Side-chain changes in an antibody Fv against super-infection exclusion protein B

The target was super-infection exclusion protein B from Gammaproteobacteria, or one domain of it: IKMQNDKVRSVIQNLTEEQSMVLCAALNEGRKYVVTSKQFPYISELIELGVLNKTFSRWNGKHILFPIEDIYWTELVASYDPYNIEIKPRPRSK

The starting Fv, numbered sequentially along each chain, was: VH: QVQLVQSGAEVKKPGASVKVSCKASGYTFTDATMNWVRQAPGQGLEWIGVIIIALELIWLDQKFKDRVTITVDKSTSTAYMELSSLRSEDTAVYYCARGYYDRPAFDYWGQGTLVTVSS VL: EIVLTQSPATLSLSPGERATLSCRASESLLNDGENFLNWFQQKPGQPPKLLIHAASTLASGVPSRFSGSGSGTDFTLTISSLEPEDFAVYFCQQTFVVPWTFGGGTKVEIK

Folding the sequences together gives this model.
């Protein structure tokens, strides 16, 4: 559990600005999924990092919806600043 | 101008595999999707699967899940579909067709590749 | 999986006549005001050609005698006045839910 939490926070801490913007769009609307648009390279990167789930993605004729993994969503919500629309990574605890 | 050029006709025996190529030109290959559709002689159209090329994300009809592999070579703007464990009922014309993930209507098609499976 | 049922299977008409082709979906294809239903024309020995997307939007280069209508589960392709080159097989297709599926086709043949 501690190693998993440290890994999750490390991934979030090292997100690029572009990766963070994709996740902030979802966080700002309280959506536990990312919607595809012009940001294909960042969606692929987030899938590779394990933040987004490809297996349960849904295609609804116009958009593809990628679920955000539970362990990342929990930390992203805790780290999200809705006033500035940014993810402020929390320092490792303990 | 958009063009999709497929590999030539194939004759195969049951149990073999076939790999059909589809070379794209006249557009940005990675902006689009590539679909595979087949049509048995005298029959209707059957969708096989799609790849979102930029992401290399693939969806397949469940009936093909274990037998079809879809790949792309971005450097040559070429899509591939490989069908394994061929049976006589796989005899069909195989088409590649371009779409977009947000407008998946198939606006350009390849010329088709006849795959004949006979004992 | 969404089943598309086309009727009639065969439509026998003369040039100059109006053709009306039906496509019914087993589930609604309407999402956020858009219908994910396409129409294709196919002649022997040729790949399908896109005629209509989004139920009613004419594809580039398609003559205005072709039109699409309908919403939800019931869709219609209309050819206002048949030309000799319009005698072909017509397929509807849904692109709403994977696996994407085609109807069985309507053959429009010369009477």

All structures and binding effects described here were computed, not measured.

1. The first design had glutamine in place of VL Phe96, a CDR-L3 residue that lay against target Asn60 and shared a backbone hydrogen bond with target Gly61. Under this change, the predicted interface became neither stronger nor weaker, and the starting Fv remained the baseline. Glutamine kept the bond but lost the packing, a loss perhaps offset by a new hydrogen bond from VL Asn31 to target Asn60.

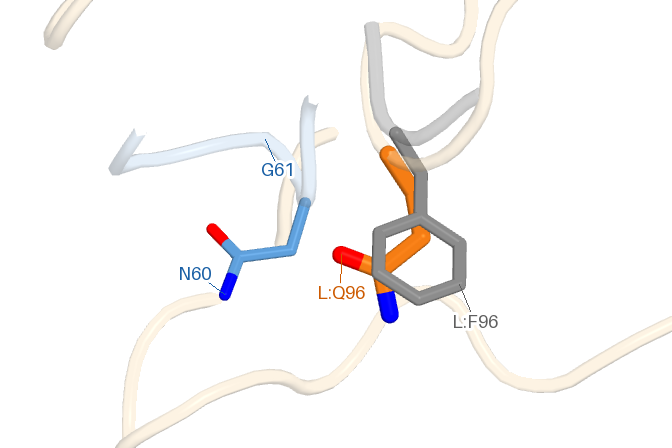
Glutamine (orange) in place of VL Phe96 (gray), with target Asn60 and Gly61 (blue). Here and below, any dashes link polar atoms that lie close in one sampled model; the text counts only contacts that most of the models share.

2. Next came tryptophan in place of VL Phe36, which touched target Gly61 and Lys62 from CDR-L1. If tested, this design was expected to come out level with the baseline, and it was not kept. The larger ring retained only the lysine contact, so its extra area apparently went unused.

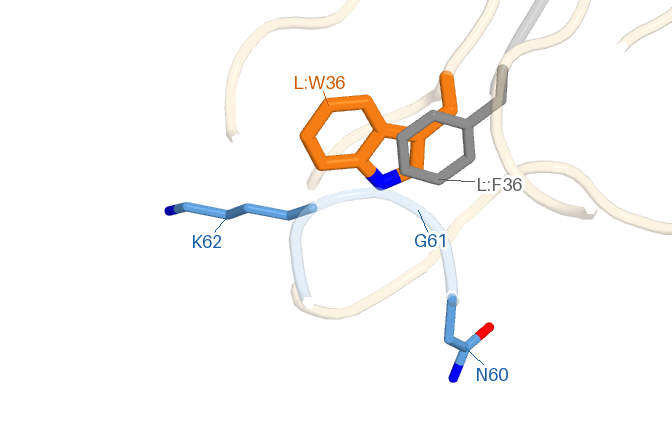
Tryptophan in place of VL Phe36, with target Asn60, Gly61 and Lys62.

3. Isoleucine in place of VH Thr33 was paired with valine in place of VL Glu34. The old residues grazed target Trp59 and Lys62, respectively. Per the model, the pair probably impaired recognition, and it was dropped. No reliable pose emerged to explain why, although removing an acid near a lysine may have contributed.

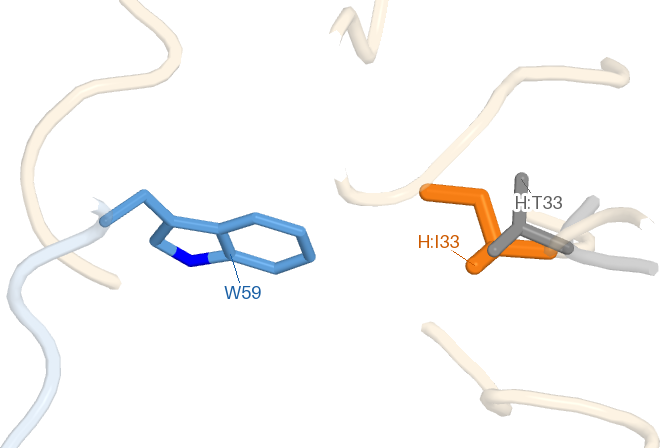
Isoleucine in place of VH Thr33, with target Trp59.

4. CDR-H2 received histidine in place of VH Leu55, which touched target Phe40 and Ser44, and isoleucine in place of VH Leu57, which touched target Lys54 and Phe66. The modelled complex was likely far looser, so the baseline stood. The pose was uncertain, but either polarity or altered branching could have spoiled packing against the target's aromatic rings.

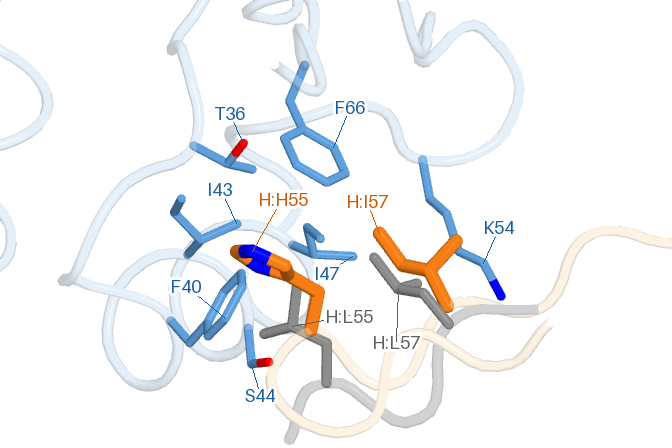
Histidine and isoleucine in place of VH Leu55 and Leu57, overlaid on the baseline pose near target Phe40, Ser44, Lys54 and Phe66.

5. CDR-H3 received methionine in place of VH Tyr101, which contacted target Thr36, Phe40, Trp59 and Ile64 and hydrogen-bonded to target Ser37 and Trp59. Predicted binding was essentially no different, and tyrosine stayed. Methionine met target Lys38, Gln39, Trp59 and Ile64 while CDR-H2 lost some packing, seemingly an even trade.

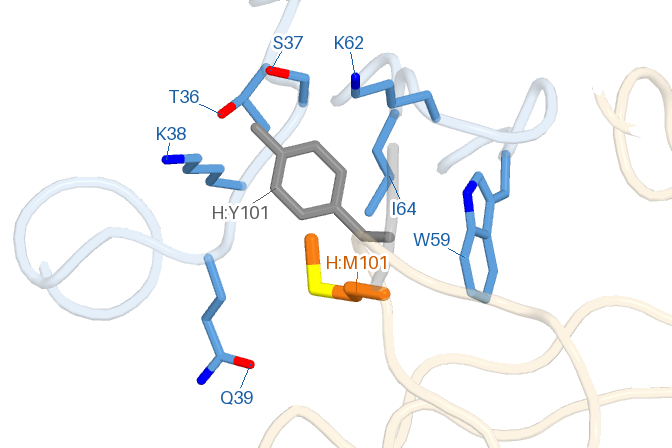
Methionine in place of VH Tyr101, with target Lys38, Gln39, Trp59 and Ile64.

6. This design had aspartate in place of VL Phe96, the neighbour of target Asn60 and Gly61. Under this change, the computed interface was about as strong as before, and the baseline was retained. Only the backbone bond to the glycine remained at this position, suggesting that the side chain mattered little.

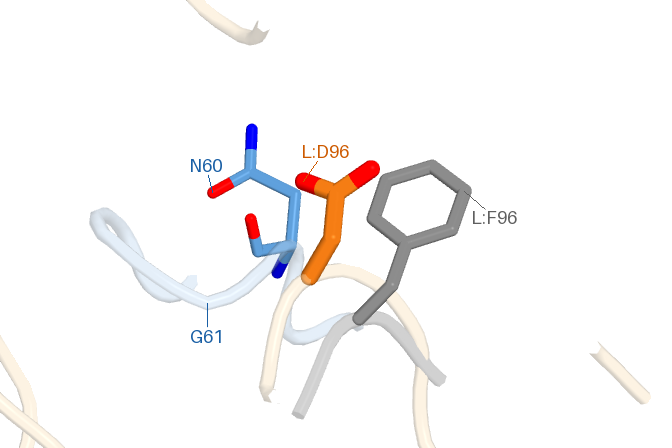
Aspartate in place of VL Phe96, with target Asn60 and Gly61.

7. Phenylalanine in place of VH Trp59 accompanied histidine in place of VL Trp100. Both old rings rested on target Trp59. If tested, the pair was expected to come out ahead, and it became the baseline. Phenylalanine reached target Ser57, Arg58, Trp59 and Ile64, and histidine still touched target Trp59, although VH Tyr101 lost its backbone bond to that residue. Smaller rings may have allowed a closer fit, but neither change was examined alone.

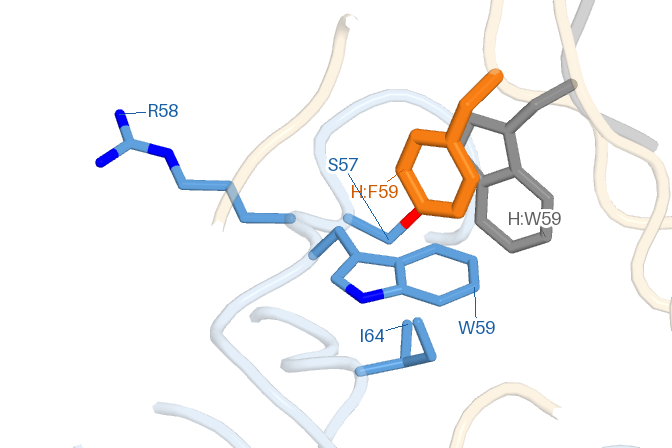
Phenylalanine in place of VH Trp59, with target Ser57, Arg58, Trp59 and Ile64.

8. The next design had asparagine in place of VH Ala54, which brushed target Phe40, and aspartate in place of VL Glu34, now salt-bridged to target Lys62. Per the model, recognition was probably greatly impaired, and both were discarded. With no dependable pose, crowding by asparagine and the shorter reach of aspartate remained only possible causes.

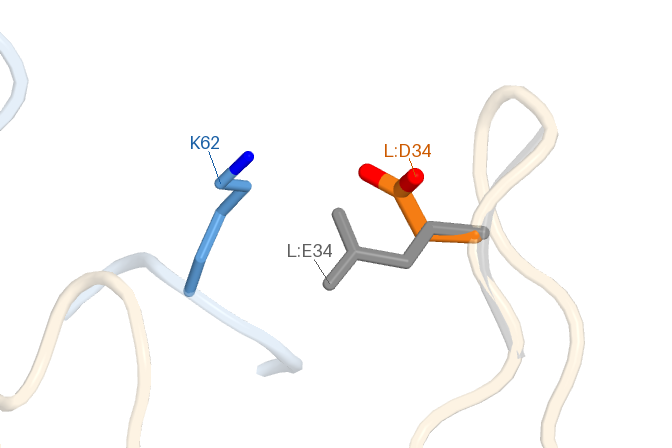
Aspartate in place of VL Glu34, overlaid on the baseline pose near target Lys62.

9. Isoleucine in place of VH Tyr101 was combined with glutamine in place of VL Phe96. The tyrosine lay against target Thr36, Phe40, Trp59 and Ile64, and the phenylalanine against target Asn60 and Gly61. The modelled complex was likely far tighter, and this design became the baseline. Isoleucine contacted target Ser37, Lys38, His63 and Ile64, while glutamine kept the backbone bond to target Gly61. VH Ile52 and Leu55 left target Phe40, and target Gln39 gained hydrogen bonds to the backbone of VH Asp31 and Ala32. The compact isoleucine plausibly permitted this rearrangement, since glutamine alone had been neutral in design 1, though on a different baseline.

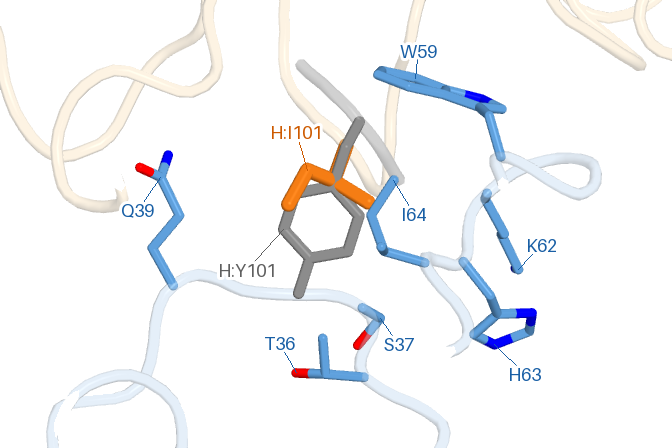
Isoleucine in place of VH Tyr101, with target Ser37, Gln39, His63 and Ile64.

10. Isoleucine was put in place of both VH Leu55 and VL Phe36. The leucine touched target Gln39, Ile43, Ser44 and Phe66 and made a backbone bond to target Lys54; the phenylalanine touched target Gly61 and Lys62. Predicted binding was far weaker, and neither change was kept. The pose shifted, with VH Ile55 on target Phe40, VL Ile36 on target Asn60, and the CDR-H1 bonds to target Gln39 gone. Hydrophobicity apparently could not substitute for shape at one or both sites.

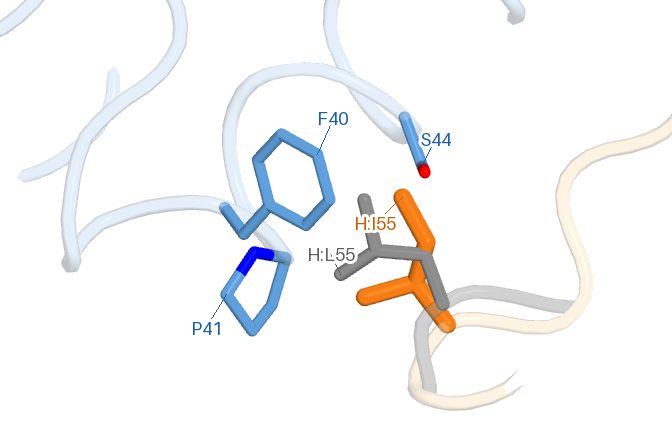
Isoleucine in place of VH Leu55, with the baseline overlaid on the new pose near target Phe40, Pro41 and Ser44.

11. CDR-H1 received valine in place of VH Thr33, which only skimmed target Trp59. Under this change, the predicted interface grew neither stronger nor weaker, so threonine stayed. The similarly sized valine packed against that tryptophan, evidently to little effect.

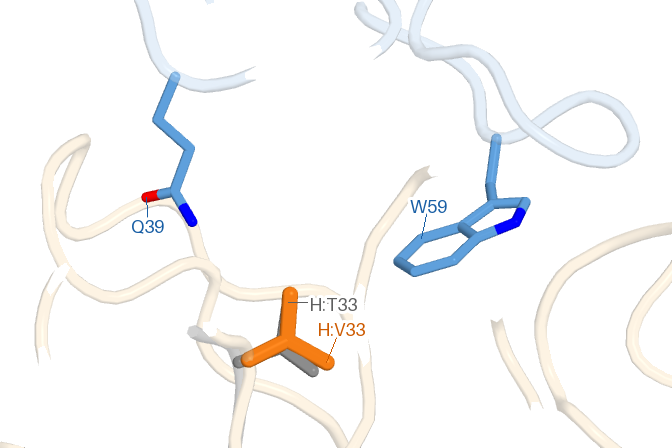
Valine in place of VH Thr33, with target Gln39 and Trp59.

12. Tyrosine in place of VH Ile101 came with histidine in place of VL Gln96. The isoleucine touched target Ser37, Lys38, His63 and Ile64, and the glutamine's backbone bonded to target Gly61. If tested, the design was expected to fall far behind the baseline, and it was set aside. Histidine preserved the backbone bond, but tyrosine returned to target Phe40 and the CDR-H1 bonds to target Gln39 vanished. This reversal supported the inference that VH position 101 governed the arrangement.

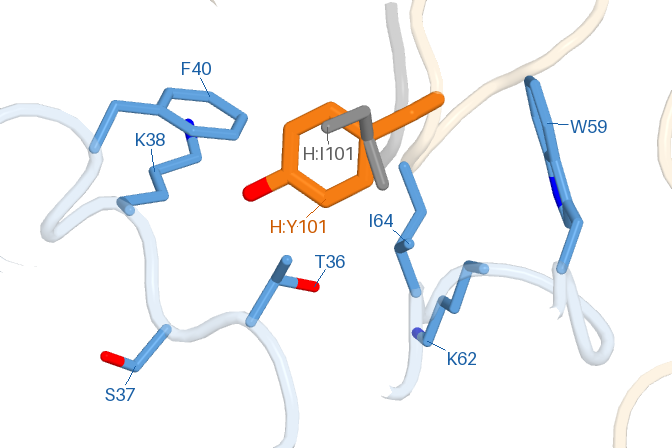
Tyrosine in place of VH Ile101, with target Thr36, Phe40, Trp59 and Ile64.

13. CDR-H2 received alanine in place of VH Ile52, which contacted target Gln39, Trp59 and Ile64. Per the model, this probably enhanced recognition, and the design became the baseline. Alanine scarcely reached target Gln39, but VH Ile101 now packed there instead of on target Lys38, and VH Leu57 gained target Ile64. Removing bulk probably let neighbouring residues settle closer to the target.

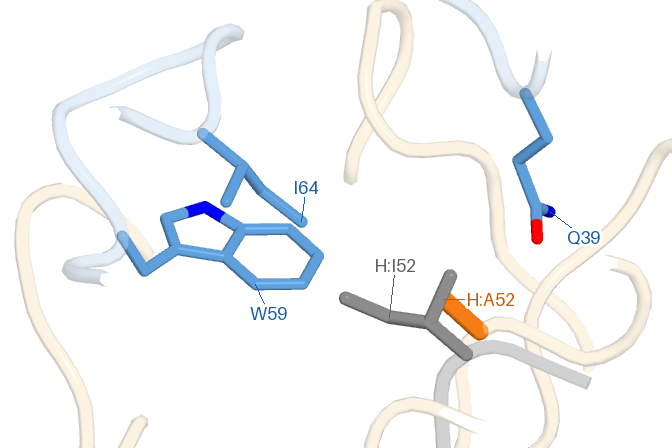
Alanine in place of VH Ile52, with target Gln39, Trp59 and Ile64.

14. Valine in place of VH Ala54 was joined by histidine in place of VH Glu56. The alanine touched target Gln39 and bonded to it through the backbone, while the glutamate's backbone bonded to target Lys54. The modelled complex was likely far looser, and the baseline held. Histidine kept its backbone bond, but valine lay on target Phe40, and VH Asp31, Ala32 and Ile53 all lost their bonds to target Gln39. Valine may have been too bulky there, although its effect was not isolated.

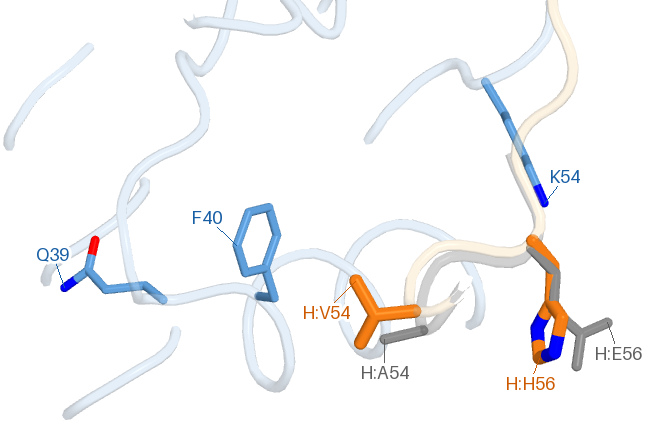
Valine and histidine in place of VH Ala54 and Glu56, with target Gln39, Phe40 and Lys54.

15. This design had aspartate in place of VH Phe59, which covered target Ser57, Arg58, Trp59 and Ile64, and serine in place of VL Glu34, the salt-bridge partner of target Lys62. On this prediction, binding would be far weaker, so neither was adopted. No trustworthy pose resulted; lost aromatic packing, lost charge pairing or both could have been responsible.

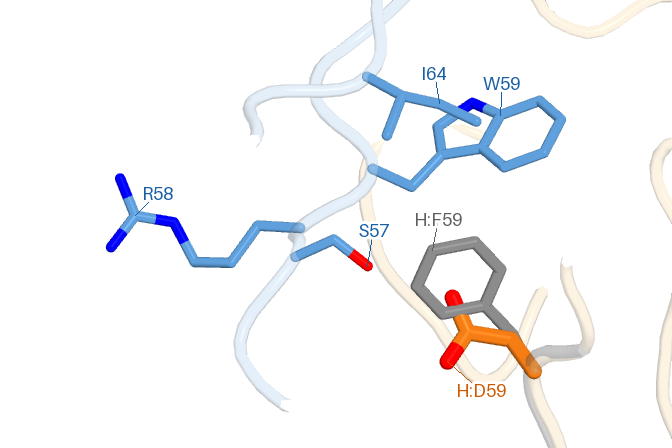
Aspartate in place of VH Phe59, overlaid on the baseline pose near target Ser57, Arg58, Trp59 and Ile64.

16. Arginine was put in place of both VH Tyr100 and VL Thr95. Each old residue lightly touched target Trp59, and the threonine also grazed target Gly61. Under these changes, the predicted interface became far weaker, and the baseline stood. The Fv could not be placed reliably, but long cationic side chains may have suited this lysine- and arginine-bearing surface poorly.

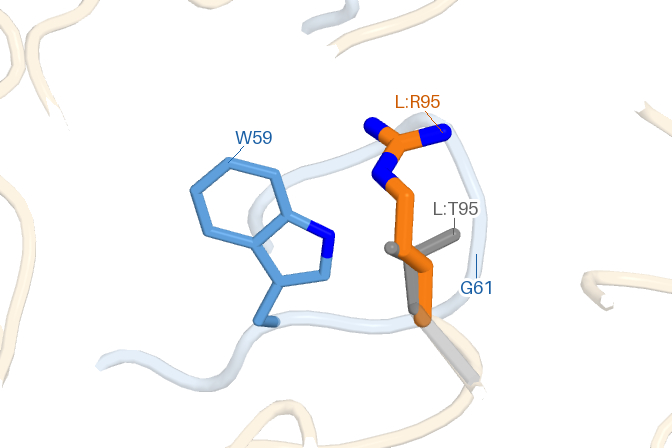
Arginine in place of VL Thr95, overlaid on the baseline pose near target Trp59 and Gly61.

Design 13 was the best overall and was predicted to bind far better than the starting Fv. It carried VH Ala52, Phe59 and Ile101 with VL Gln96 and His100: VH: QVQLVQSGAEVKKPGASVKVSCKASGYTFTDATMNWVRQAPGQGLEWIGVIAIALELIFLDQKFKDRVTITVDKSTSTAYMELSSLRSEDTAVYYCARGYIDRPAFDYWGQGTLVTVSS VL: EIVLTQSPATLSLSPGERATLSCRASESLLNDGENFLNWFQQKPGQPPKLLIHAASTLASGVPSRFSGSGSGTDFTLTISSLEPEDFAVYFCQQTQVVPHTFGGGTKVEIK

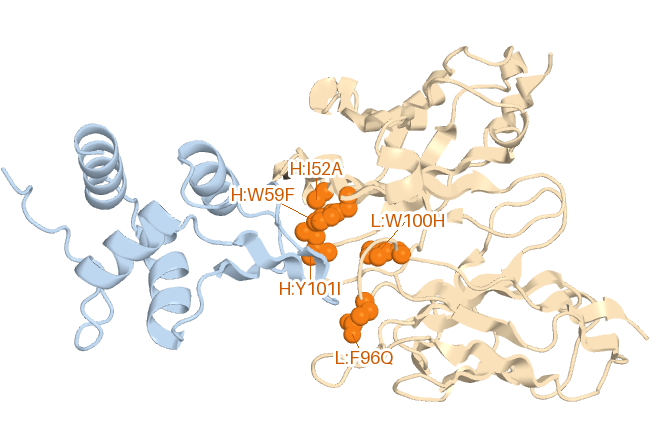
The final complex, with the target pale blue, the Fv pale orange and the changed side chains as orange spheres.

The predictions favored an Fv that surrounded target Gln39 with backbone hydrogen bonds from VH Asp31, Ala32, Ile53, Ala54 and Leu55. That arrangement went with small side chains at VH 52 and 54, and with isoleucine rather than tyrosine at VH 101. VH Leu55 and Leu57 supplied aliphatic packing on target Phe66, while modest rings at VH 59 and VL 100 met target Trp59. VL Phe36 lay against target Gly61 and Lys62, and the acids VL Glu34 and VH Asp102 paired with target Lys62 and Lys38, respectively. VL 96 bonded through its backbone and tolerated varied side chains.

The predictions disfavored designs that enlarged VH Ala54, replaced the CDR-H2 leucines or VL Glu34, put an acid at VH 59, or added arginines near target Trp59. These warnings all came from paired changes, so the share owed to each position remained uncertain.